# Designing a minibinder against the flagellar chaperone FliS

A tryptophan on one of the target's helices marks this site, amid leucines, tyrosines and a rim of acidic residues. The target is FliS from Pseudomonadota, a secretion chaperone for flagellin, and the binder is a helical protein of 67 residues. All structures and binding outcomes here are computed, and none has been checked by experiment.

Target sequence: MFGMMTNPRAAYETVEVNVRAEVAEPHQLILMLYEGALQSIAKALLQLESHDMGGMSQSLNRAIDIIAMGLKASLDYKSGADLAESLSALYDYMCERLQAANIKGDRASIQEVEALLRELHSAWAEIANDPAVVSKSRNAA

Starting binder: MSYIDEFFGGLQYEFLRFLAERVEKGDKKAIRVLVKILRVILEFEKKHGYYSPKVEEYFKELEKMLK

Predicted complex (target, then binder):
């Protein structure tokens, strides 16, 4: 079996059903990554509030994996357009903030990353759900 | 097999290209979306002492298009 850890479904885990992952349009997979990272961050905040530092660490590491291995890794493959380079730097910052929060239990750093991801998710969701995007195979004359 | 990098890289860059094409056609929804993304980037850079003049210039051009 070769679909071990090179598959973002494994890193994301919430995209568990083969059918869902295979039929999802490309933009839906990106949205699922944002949503998975946000869910892990929300869980980490609850765990921090209840002083579950081990759980918080696992949840933060899961969010970091989704951001680095799903979102960021996709950008760096195609050589650097200015926007893609700027997004890559922002994703690196998010991972650094979550790593620092894991060490210090810093709620503010986690919330900063949460806010950034929510804004990006909202923007992508608005355009990704546009019928023109989902009908990629349509002949637009 | 680095299938993940190839697959997701194409997907996210495809959205960026698609977004840029709609912006060139004056699609206000696409312009608004890109402005939101660039604002997040520019605020991050300002907060941390970074400066990307090309991103800032493009952001200002897009803002003018929204009026």
């Amino acid at each position: 079996m070769f679909g071990m850890m090179t598959n973002p479904r494994a890193a994301y885990e919430t995209v568990e059903v083969n059918v869902r992952a295979e039929v999802a349009e490309p933009h839906q997979l990106i949205l699922m990554l944002y949503e998975g990272a946000l869910q892990s961050i929300a869980k980490a905040l609850l765990q921090l509030e209840s002083h579950d530092m081990g759980g918080m660490s696992q949840s933060l590491n899961r969010a970091i994996d989704i951001i680095a291995m799903g979102l960021k890794a996709s950008l760096d493959y195609k050589s650097g357009a200015d926007l893609a380079e700027s997004l890559s730097a922002l994703y690196d910052y998010m991972c650094e903030r979550l790593q620092a929060a894991n060490i210090k239990g810093d709620r503010a750093s986690i919330q900063e990353v949460e806010a950034l991801l929510r804004e990006l998710h909202s923007a992508w969701a608005e355009i990704a759900n546009d019928p023109a995007v989902v009908s990629k195979s349509r002949n637009a004359a | 097999m680095s299938y993940i990098d190839e697959f997701f890289g194409g997907l996210q860059y495809e959205f960026l290209r698609f977004l840029a094409e709609r912006v060139e056609k004056g699609d206000k929804k696409a312009i608004r979306v890109l402005v939101k993304i660039l604002r997040v980037i520019l605020e991050f850079e300002k907060k941390h002492g970074y400066y990307s003049p090309k991103v800032e210039e493009y952001f200002k051009e897009l803002e003018k298009m929204l009026k």

The tryptophan is target W124, which the binder's second and third helices both touch at the start. Each design mutates the binder and is compared with the working design, the best one so far.

## A30->L, V33->R and V40->I

Against the starting binder, A30->L with V33->R and V40->I likely loses on binding. All three lie on the third helix. L30 fills out against target I127, and I40 keeps the valine's partners. R33 gives up target A123 and forms a salt bridge with target E126, while binder R32 loses its own bridge to that glutamate. The pose shifts and binder L16 leaves target W124, so the new bridge may be an exchange that costs packing.

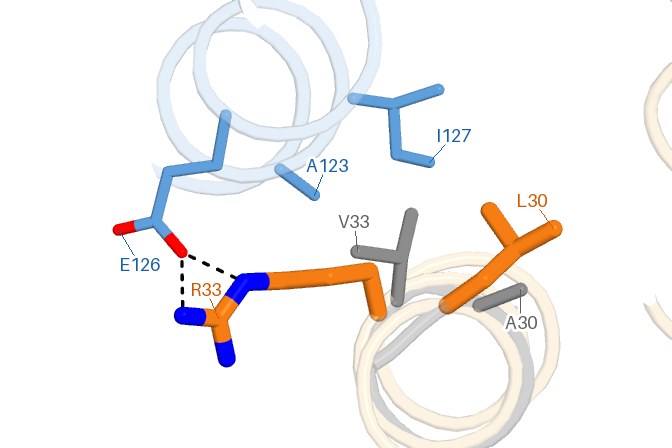
V33->R and A30->L near target A123, E126 and I127, with old side chains gray, new ones orange and target residues blue. Here and below, any dashes link polar atoms that lie close in one sampled model; only those that persist from model to model count as bonds in the text.

## Y13->M

If Y13->M is tested, it should come out ahead of the starting binder. On the second helix, the tyrosine rests only on target L75, whereas methionine reaches target D76, G80, L83 and A84. Binder L11 and Q12 also gain backbone hydrogen bonds with target S74. A flexible, nonpolar chain probably fits this loop better than a rigid ring, letting the neighboring backbone settle. This becomes the working design.

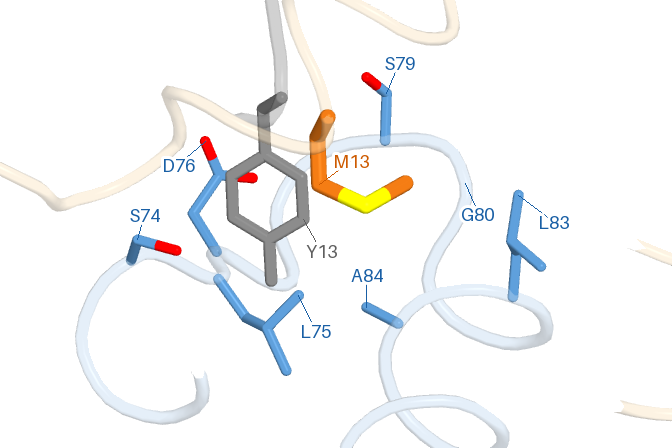
Y13->M beside target L75, D76, G80, L83 and A84.

## D5->F, M13->K and I37->W

The combination of D5->F, M13->K and I37->W is predicted to reduce affinity. F5 makes no lasting contact, and K13 only grazes the loop that methionine fills. W37, on the third helix, spreads from target A123 to L83, L87, L120 and W124, but the pose shifts and binder L11 loses its hydrogen bond to target S74. Either the bulky ring or the loss of methionine could be responsible.

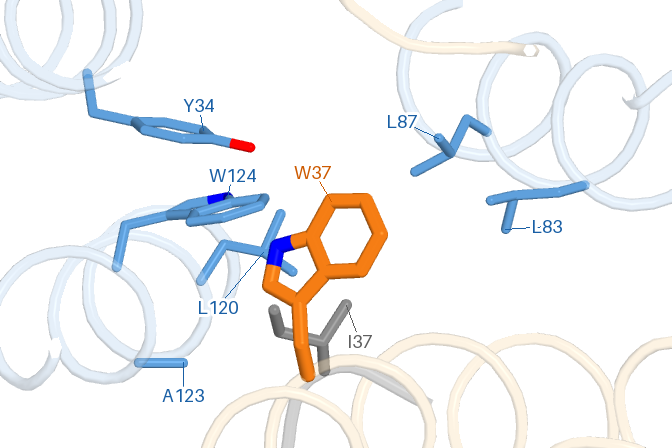
I37->W among target L83, L87, L120, A123 and W124.

## F8->T, F18->L and I41->V

Following F8->T, F18->L and I41->V, the binder is expected to bind about as strongly as before. T8, on the first helix, gives up target L29 and S74, and L18, on the second, gives up target A132 and V133. V41, on the third, keeps target L87 and adds S86. Both rings seem dispensable, although gains elsewhere could mask a cost. The working design still carries only Y13->M.

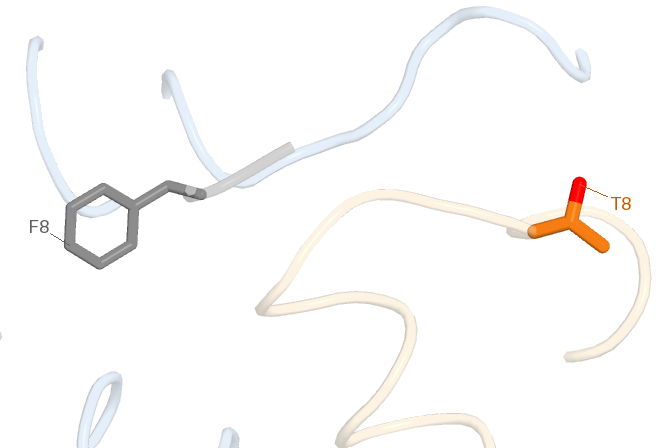
F8->T, with the old binder laid onto the new pose and no target residue close enough to be drawn.

## F15->M, F18->V and K36->Q

With F15->M, F18->V and K36->Q, predicted affinity holds steady. M15, on the second helix, keeps target H27 and W124, leaves I127, and adds P26, I30 and V133. V18 retains only target V133. Q36, on the third helix, trades a salt bridge with target E126 for hydrogen bonds to target E119. These exchanges seem to balance, and none is kept.

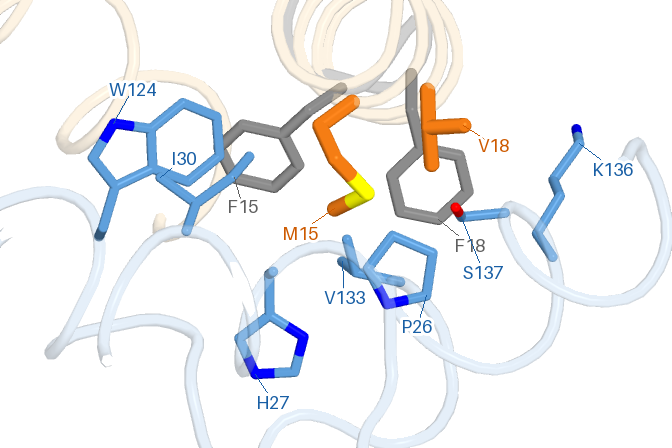
F15->M and F18->V near target P26, H27, I30, W124 and V133.

## V55->I

The modelled interface with V55->I is likely as good as that of the working design. The larger side chain, on the fourth helix, moves from target D82 to L83, and binder R17 gains a salt bridge with target D76. Leucine is a natural partner for isoleucine, but the change brings no clear benefit and is dropped.

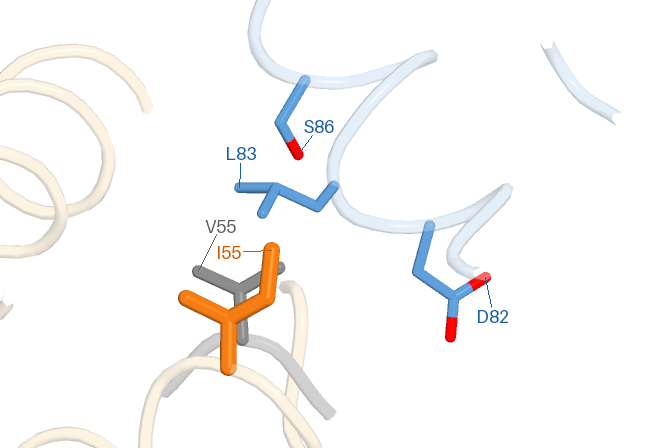
V55->I beside target D82, L83 and S86.

## G9->T

Against the working design, G9->T likely ties on binding. Glycine, in the loop between the first two helices, skims target A73 and D76. Threonine adds only a light touch on target S74, which suggests there is room here but little to grip. Glycine stays.

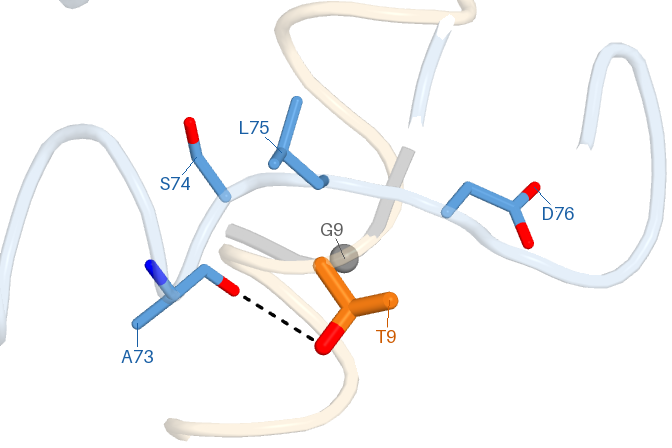
G9->T alongside target A73, S74, L75 and D76.

## I4->V, K36->Y and E45->L

If I4->V, K36->Y and E45->L are tested together, they should come out far behind the working design. No reliable placement of the binder emerges, so the new contacts are unknown. In the working design, I4 brushes target A73, K36 forms a salt bridge with target E126, and E45, on the third helix, hydrogen-bonds to target S86. Removing two polar links at once is a plausible cause.

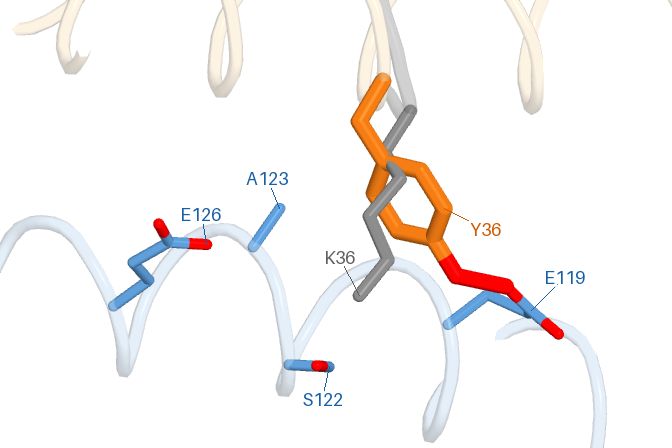
K36->Y near target E119, S122, A123 and E126.

## R22->I, I41->V and E45->Q

R22->I with I41->V and E45->Q is predicted to be affinity-reducing. I22, on the second helix, cannot keep the arginine's salt bridge with target D130, while V41 again meets target S86 and L87. Q45 makes only slight contact with that serine, and binder S52 loses its hydrogen bond to it too. An amide may be a poorer acceptor here than a carboxylate, though the lost salt bridge could also explain the decline.

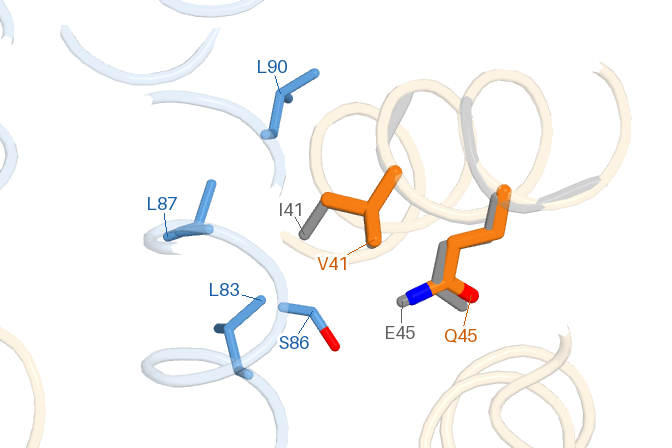
I41->V and E45->Q near target L83, S86, L87 and L90.

## F18->I

Following F18->I, the binder is predicted to hold the target about as strongly as before. Isoleucine loses the ring's contacts with target A132 and V133 and finds no replacement. As a lone mutation, it suggests that this edge of the site contributes little to the working design, which keeps F18.

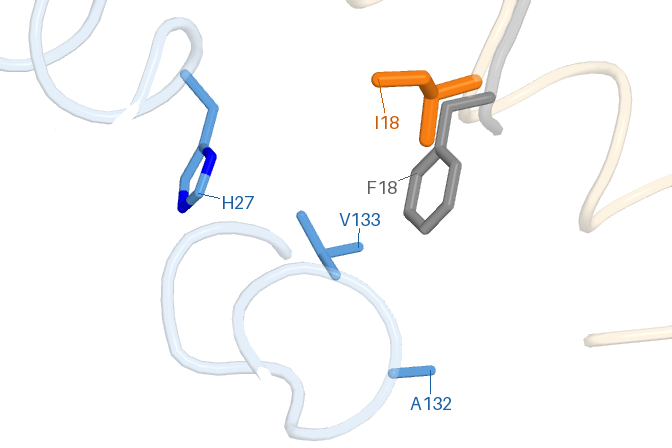
F18->I near target H27, A132 and V133.

## F8->I, M13->K and K47->H

For the variant with F8->I, M13->K and K47->H, predicted affinity declines sharply. I8 leaves target L29 and S74, K13 loses all of methionine's contacts, and position 47 has no stable partner before or after. The pose shifts, and binder Q12 loses hydrogen bonds to target S74 and Y91. Both designs with K13 shift and fall behind, which hints that a charge suits this spot poorly, although neither tests it alone.

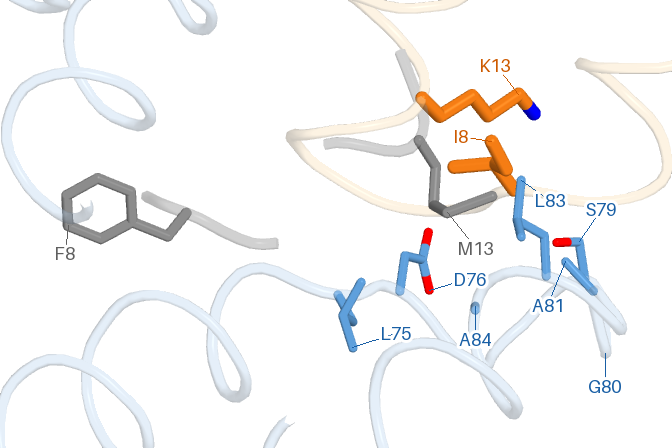
M13->K and F8->I near target L75, D76, G80, L83 and A84.

## E45->A

The modelled interface with E45->A is likely worse than that of the working design. Alanine cannot hydrogen-bond to target S86, and the bond from binder S52, in the loop after the third helix, disappears as well. The glutamate probably organizes a small polar network around the target serine.

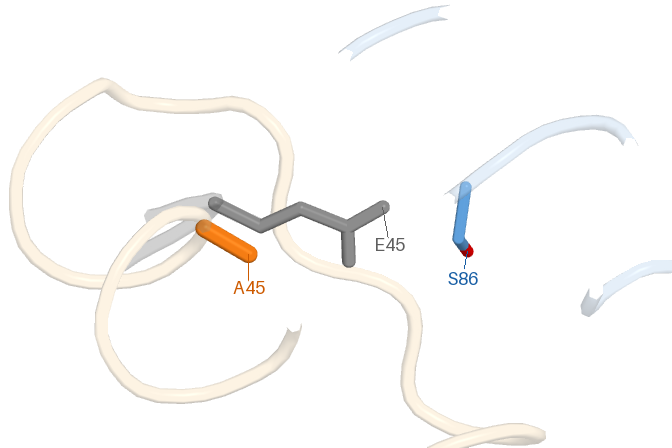
E45->A opposite target S86.

## F15->M, I41->V and H48->Y

Against the working design, F15->M with I41->V and H48->Y likely wins on binding by a wide margin. M15 lies against target P26, I30 and W124, giving up H27 and I127, and V41 adds target S86 to L87. At the end of the third helix, Y48 keeps the histidine's packing and hydrogen bond with target Y93, and its longer reach adds a hydrogen bond to target E112. Binder I37 regains target W124, and binder R17 pairs with target D76.

M15 and V41 have each appeared in designs that tied, so Y48 is a tempting explanation, but no variant isolates it. All three mutations join M13 in the working design.

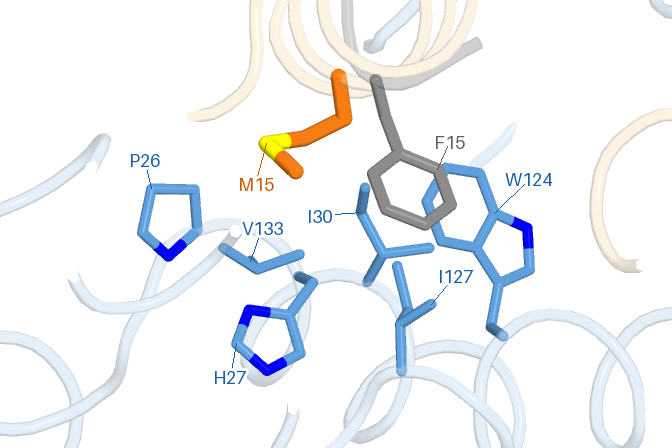
F15->M among target P26, H27, I30, W124 and I127.

## Y3->I, F7->S and L11->P

If Y3->I, F7->S and L11->P are tested together, they should come out level with the working design. S7 loses target L29. P11 has no amide hydrogen to donate and loses the backbone bond to target S74, but still nestles against target P26, L29 and S74. Binder I3 and I4 pick up target D82 and L83, so new contacts along the first helix may offset the losses. None of the mutations is kept.

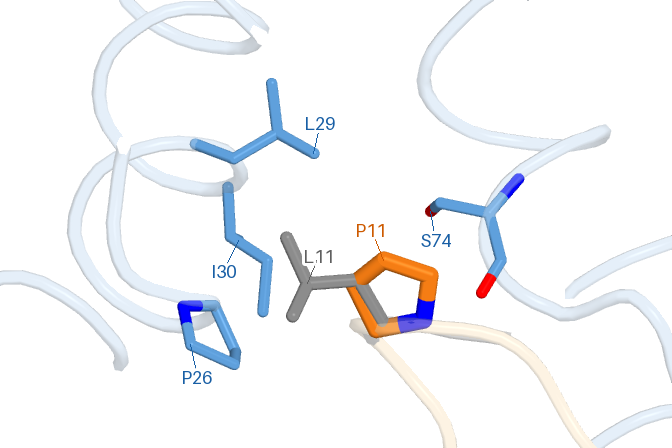
L11->P against target P26, L29, I30 and S74.

## F7->S

On its own, F7->S is predicted to reduce affinity. The small polar side chain again leaves target L29, while binder F8 loses target S74 and binder M13 and R17 lose target D76. The ring probably helps seat this end of the binder. Its removal is tolerated alongside I3 and P11, which supports the idea that those mutations compensate.

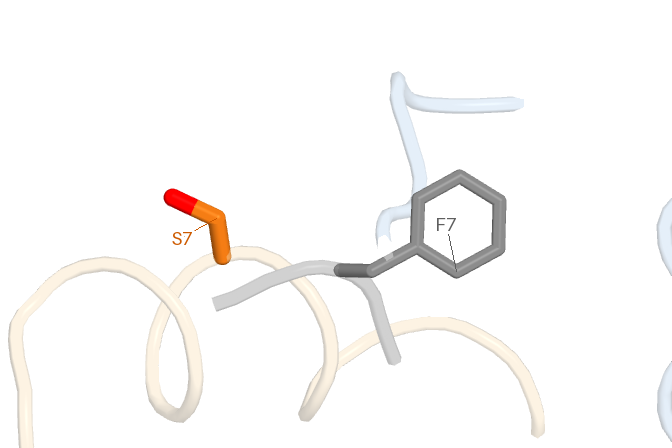
F7->S, with the old binder laid onto the new pose and no target residue near enough to show.

## E45->L

Following E45->L, the binder is predicted to bind far more weakly. Leucine touches target S86 but cannot hydrogen-bond to it. Binder S52 loses its bond to that serine, and binder Y48 loses its bond to target E112. Together with the alanine result, this suggests that position 45 needs the glutamate's polar chemistry, and that nonpolar contact is no substitute.

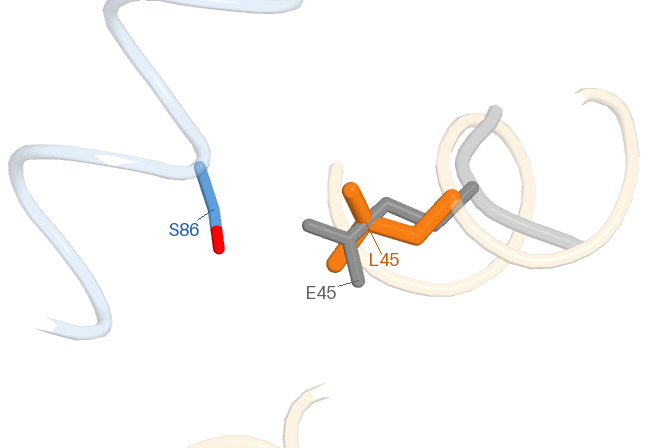
E45->L against target S86.

## F8->A, K47->R and K54->E

With F8->A, K47->R and K54->E, predicted affinity holds steady. A8 gives up target L29, L33 and S74, and R47 stays at the fringe of target E112, as lysine does. E54, on the fourth helix, brings a like charge close to target D82. The contacts do not explain the absence of a penalty, and the working design is unchanged.

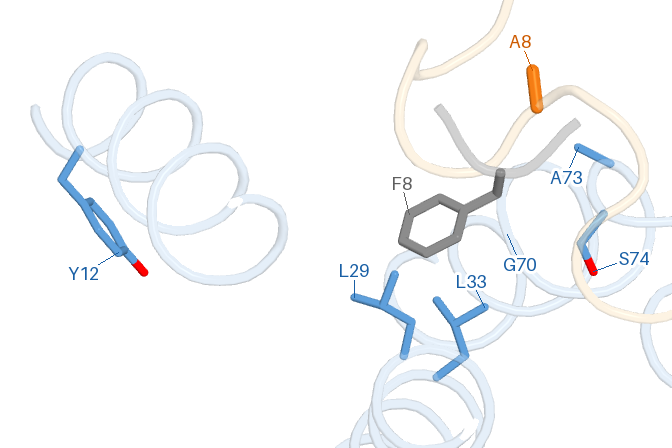
F8->A near target L29, L33, A73 and S74.

## V41->L

The modelled interface with V41->L is likely worse than that of the working design. Leucine keeps target S86 and L87 and reaches L90, but binder L38 and V55 both lose target L83. The longer side chain may prop the surfaces apart, so that an added contact here costs packing nearby.

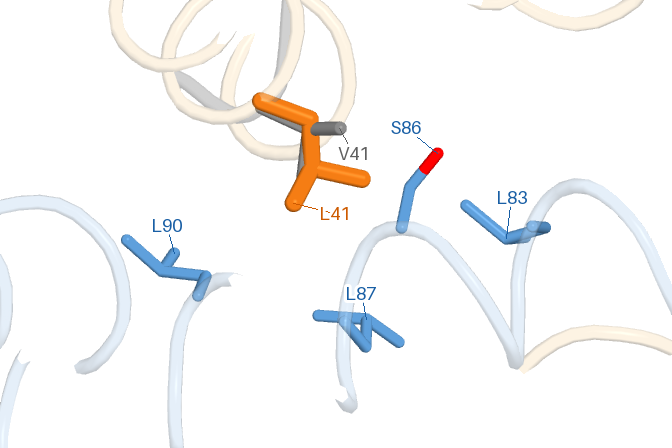
V41->L among target L83, S86, L87 and L90.

## Y3->E, F18->L and S52->T

Against the working design, Y3->E with F18->L and S52->T likely loses heavily on binding. Position 3 has no lasting contact in either form, L18 leaves target V133 and only grazes K136, and T52 keeps the hydrogen bond to target S86. Elsewhere, binder F8 loses target L33 and S74, and binder R17 loses a hydrogen bond to the backbone of target S79. These modest changes do not account for so large a drop.

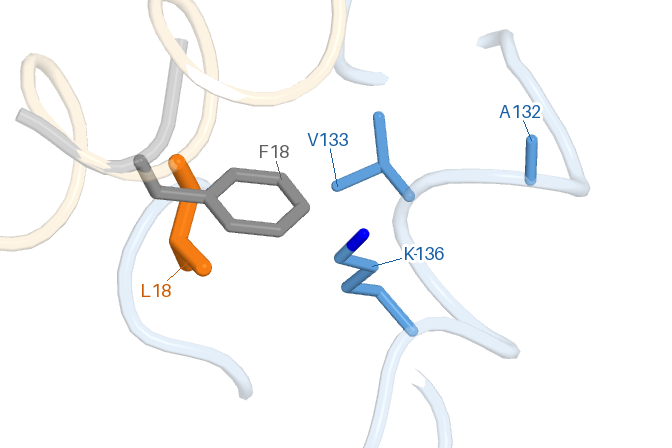
F18->L near target A132, V133 and K136.

## The resulting design

The best design carries Y13->M, F15->M, I41->V and H48->Y. It is predicted to bind far better than the starting binder, with a confidently modelled interface.

Final binder: MSYIDEFFGGLQMEMLRFLAERVEKGDKKAIRVLVKILRVVLEFEKKYGYYSPKVEEYFKELEKMLK

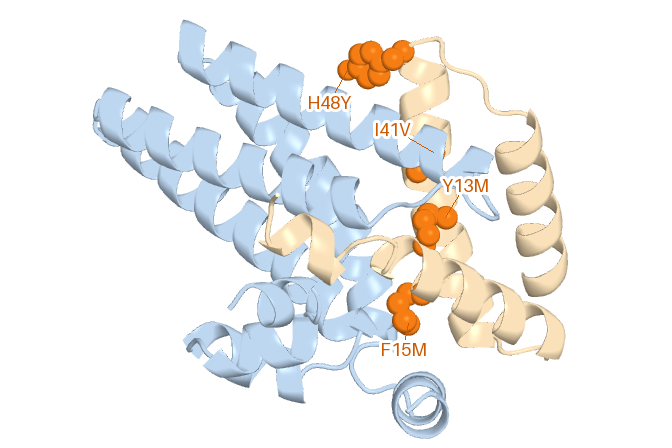
The whole final complex, with the target pale blue, the binder pale orange and side chains that differ from the start as orange spheres.

## What the predictions favor against FliS

The predictions favor a nonpolar core of moderately sized side chains. Binder M15, L16, L19 and I37 surround target W124, while V40, V41 and F44 continue the contact over target L120, L87, L90 and Y93. Methionine at binder position 13, against the target loop around L75 and D76, is the one gain traced to a single mutation. Valine is preferred to leucine at 41, and F7 is worth keeping on target L29 unless other changes compensate.

Polar contacts appear to hold the ends of this core. Binder E45 and S52 share target S86, and every design that replaces E45 is predicted to bind more weakly. Binder Q12 hydrogen-bonds to target S74 and Y91. Binder Y48 links target Y93 and E112, and is favored as part of a set with M15 and V41.

Binder positions 8, 9, 18 and 55 accept substitutions in at least some backgrounds, without a predicted gain. The clearest things to avoid are a nonpolar residue at 45 and leucine at 41. Lysine at 13, arginine at 33 and tryptophan at 37 are also suspect, though each appears only with other mutations, in designs that shift the pose and are predicted to lose affinity.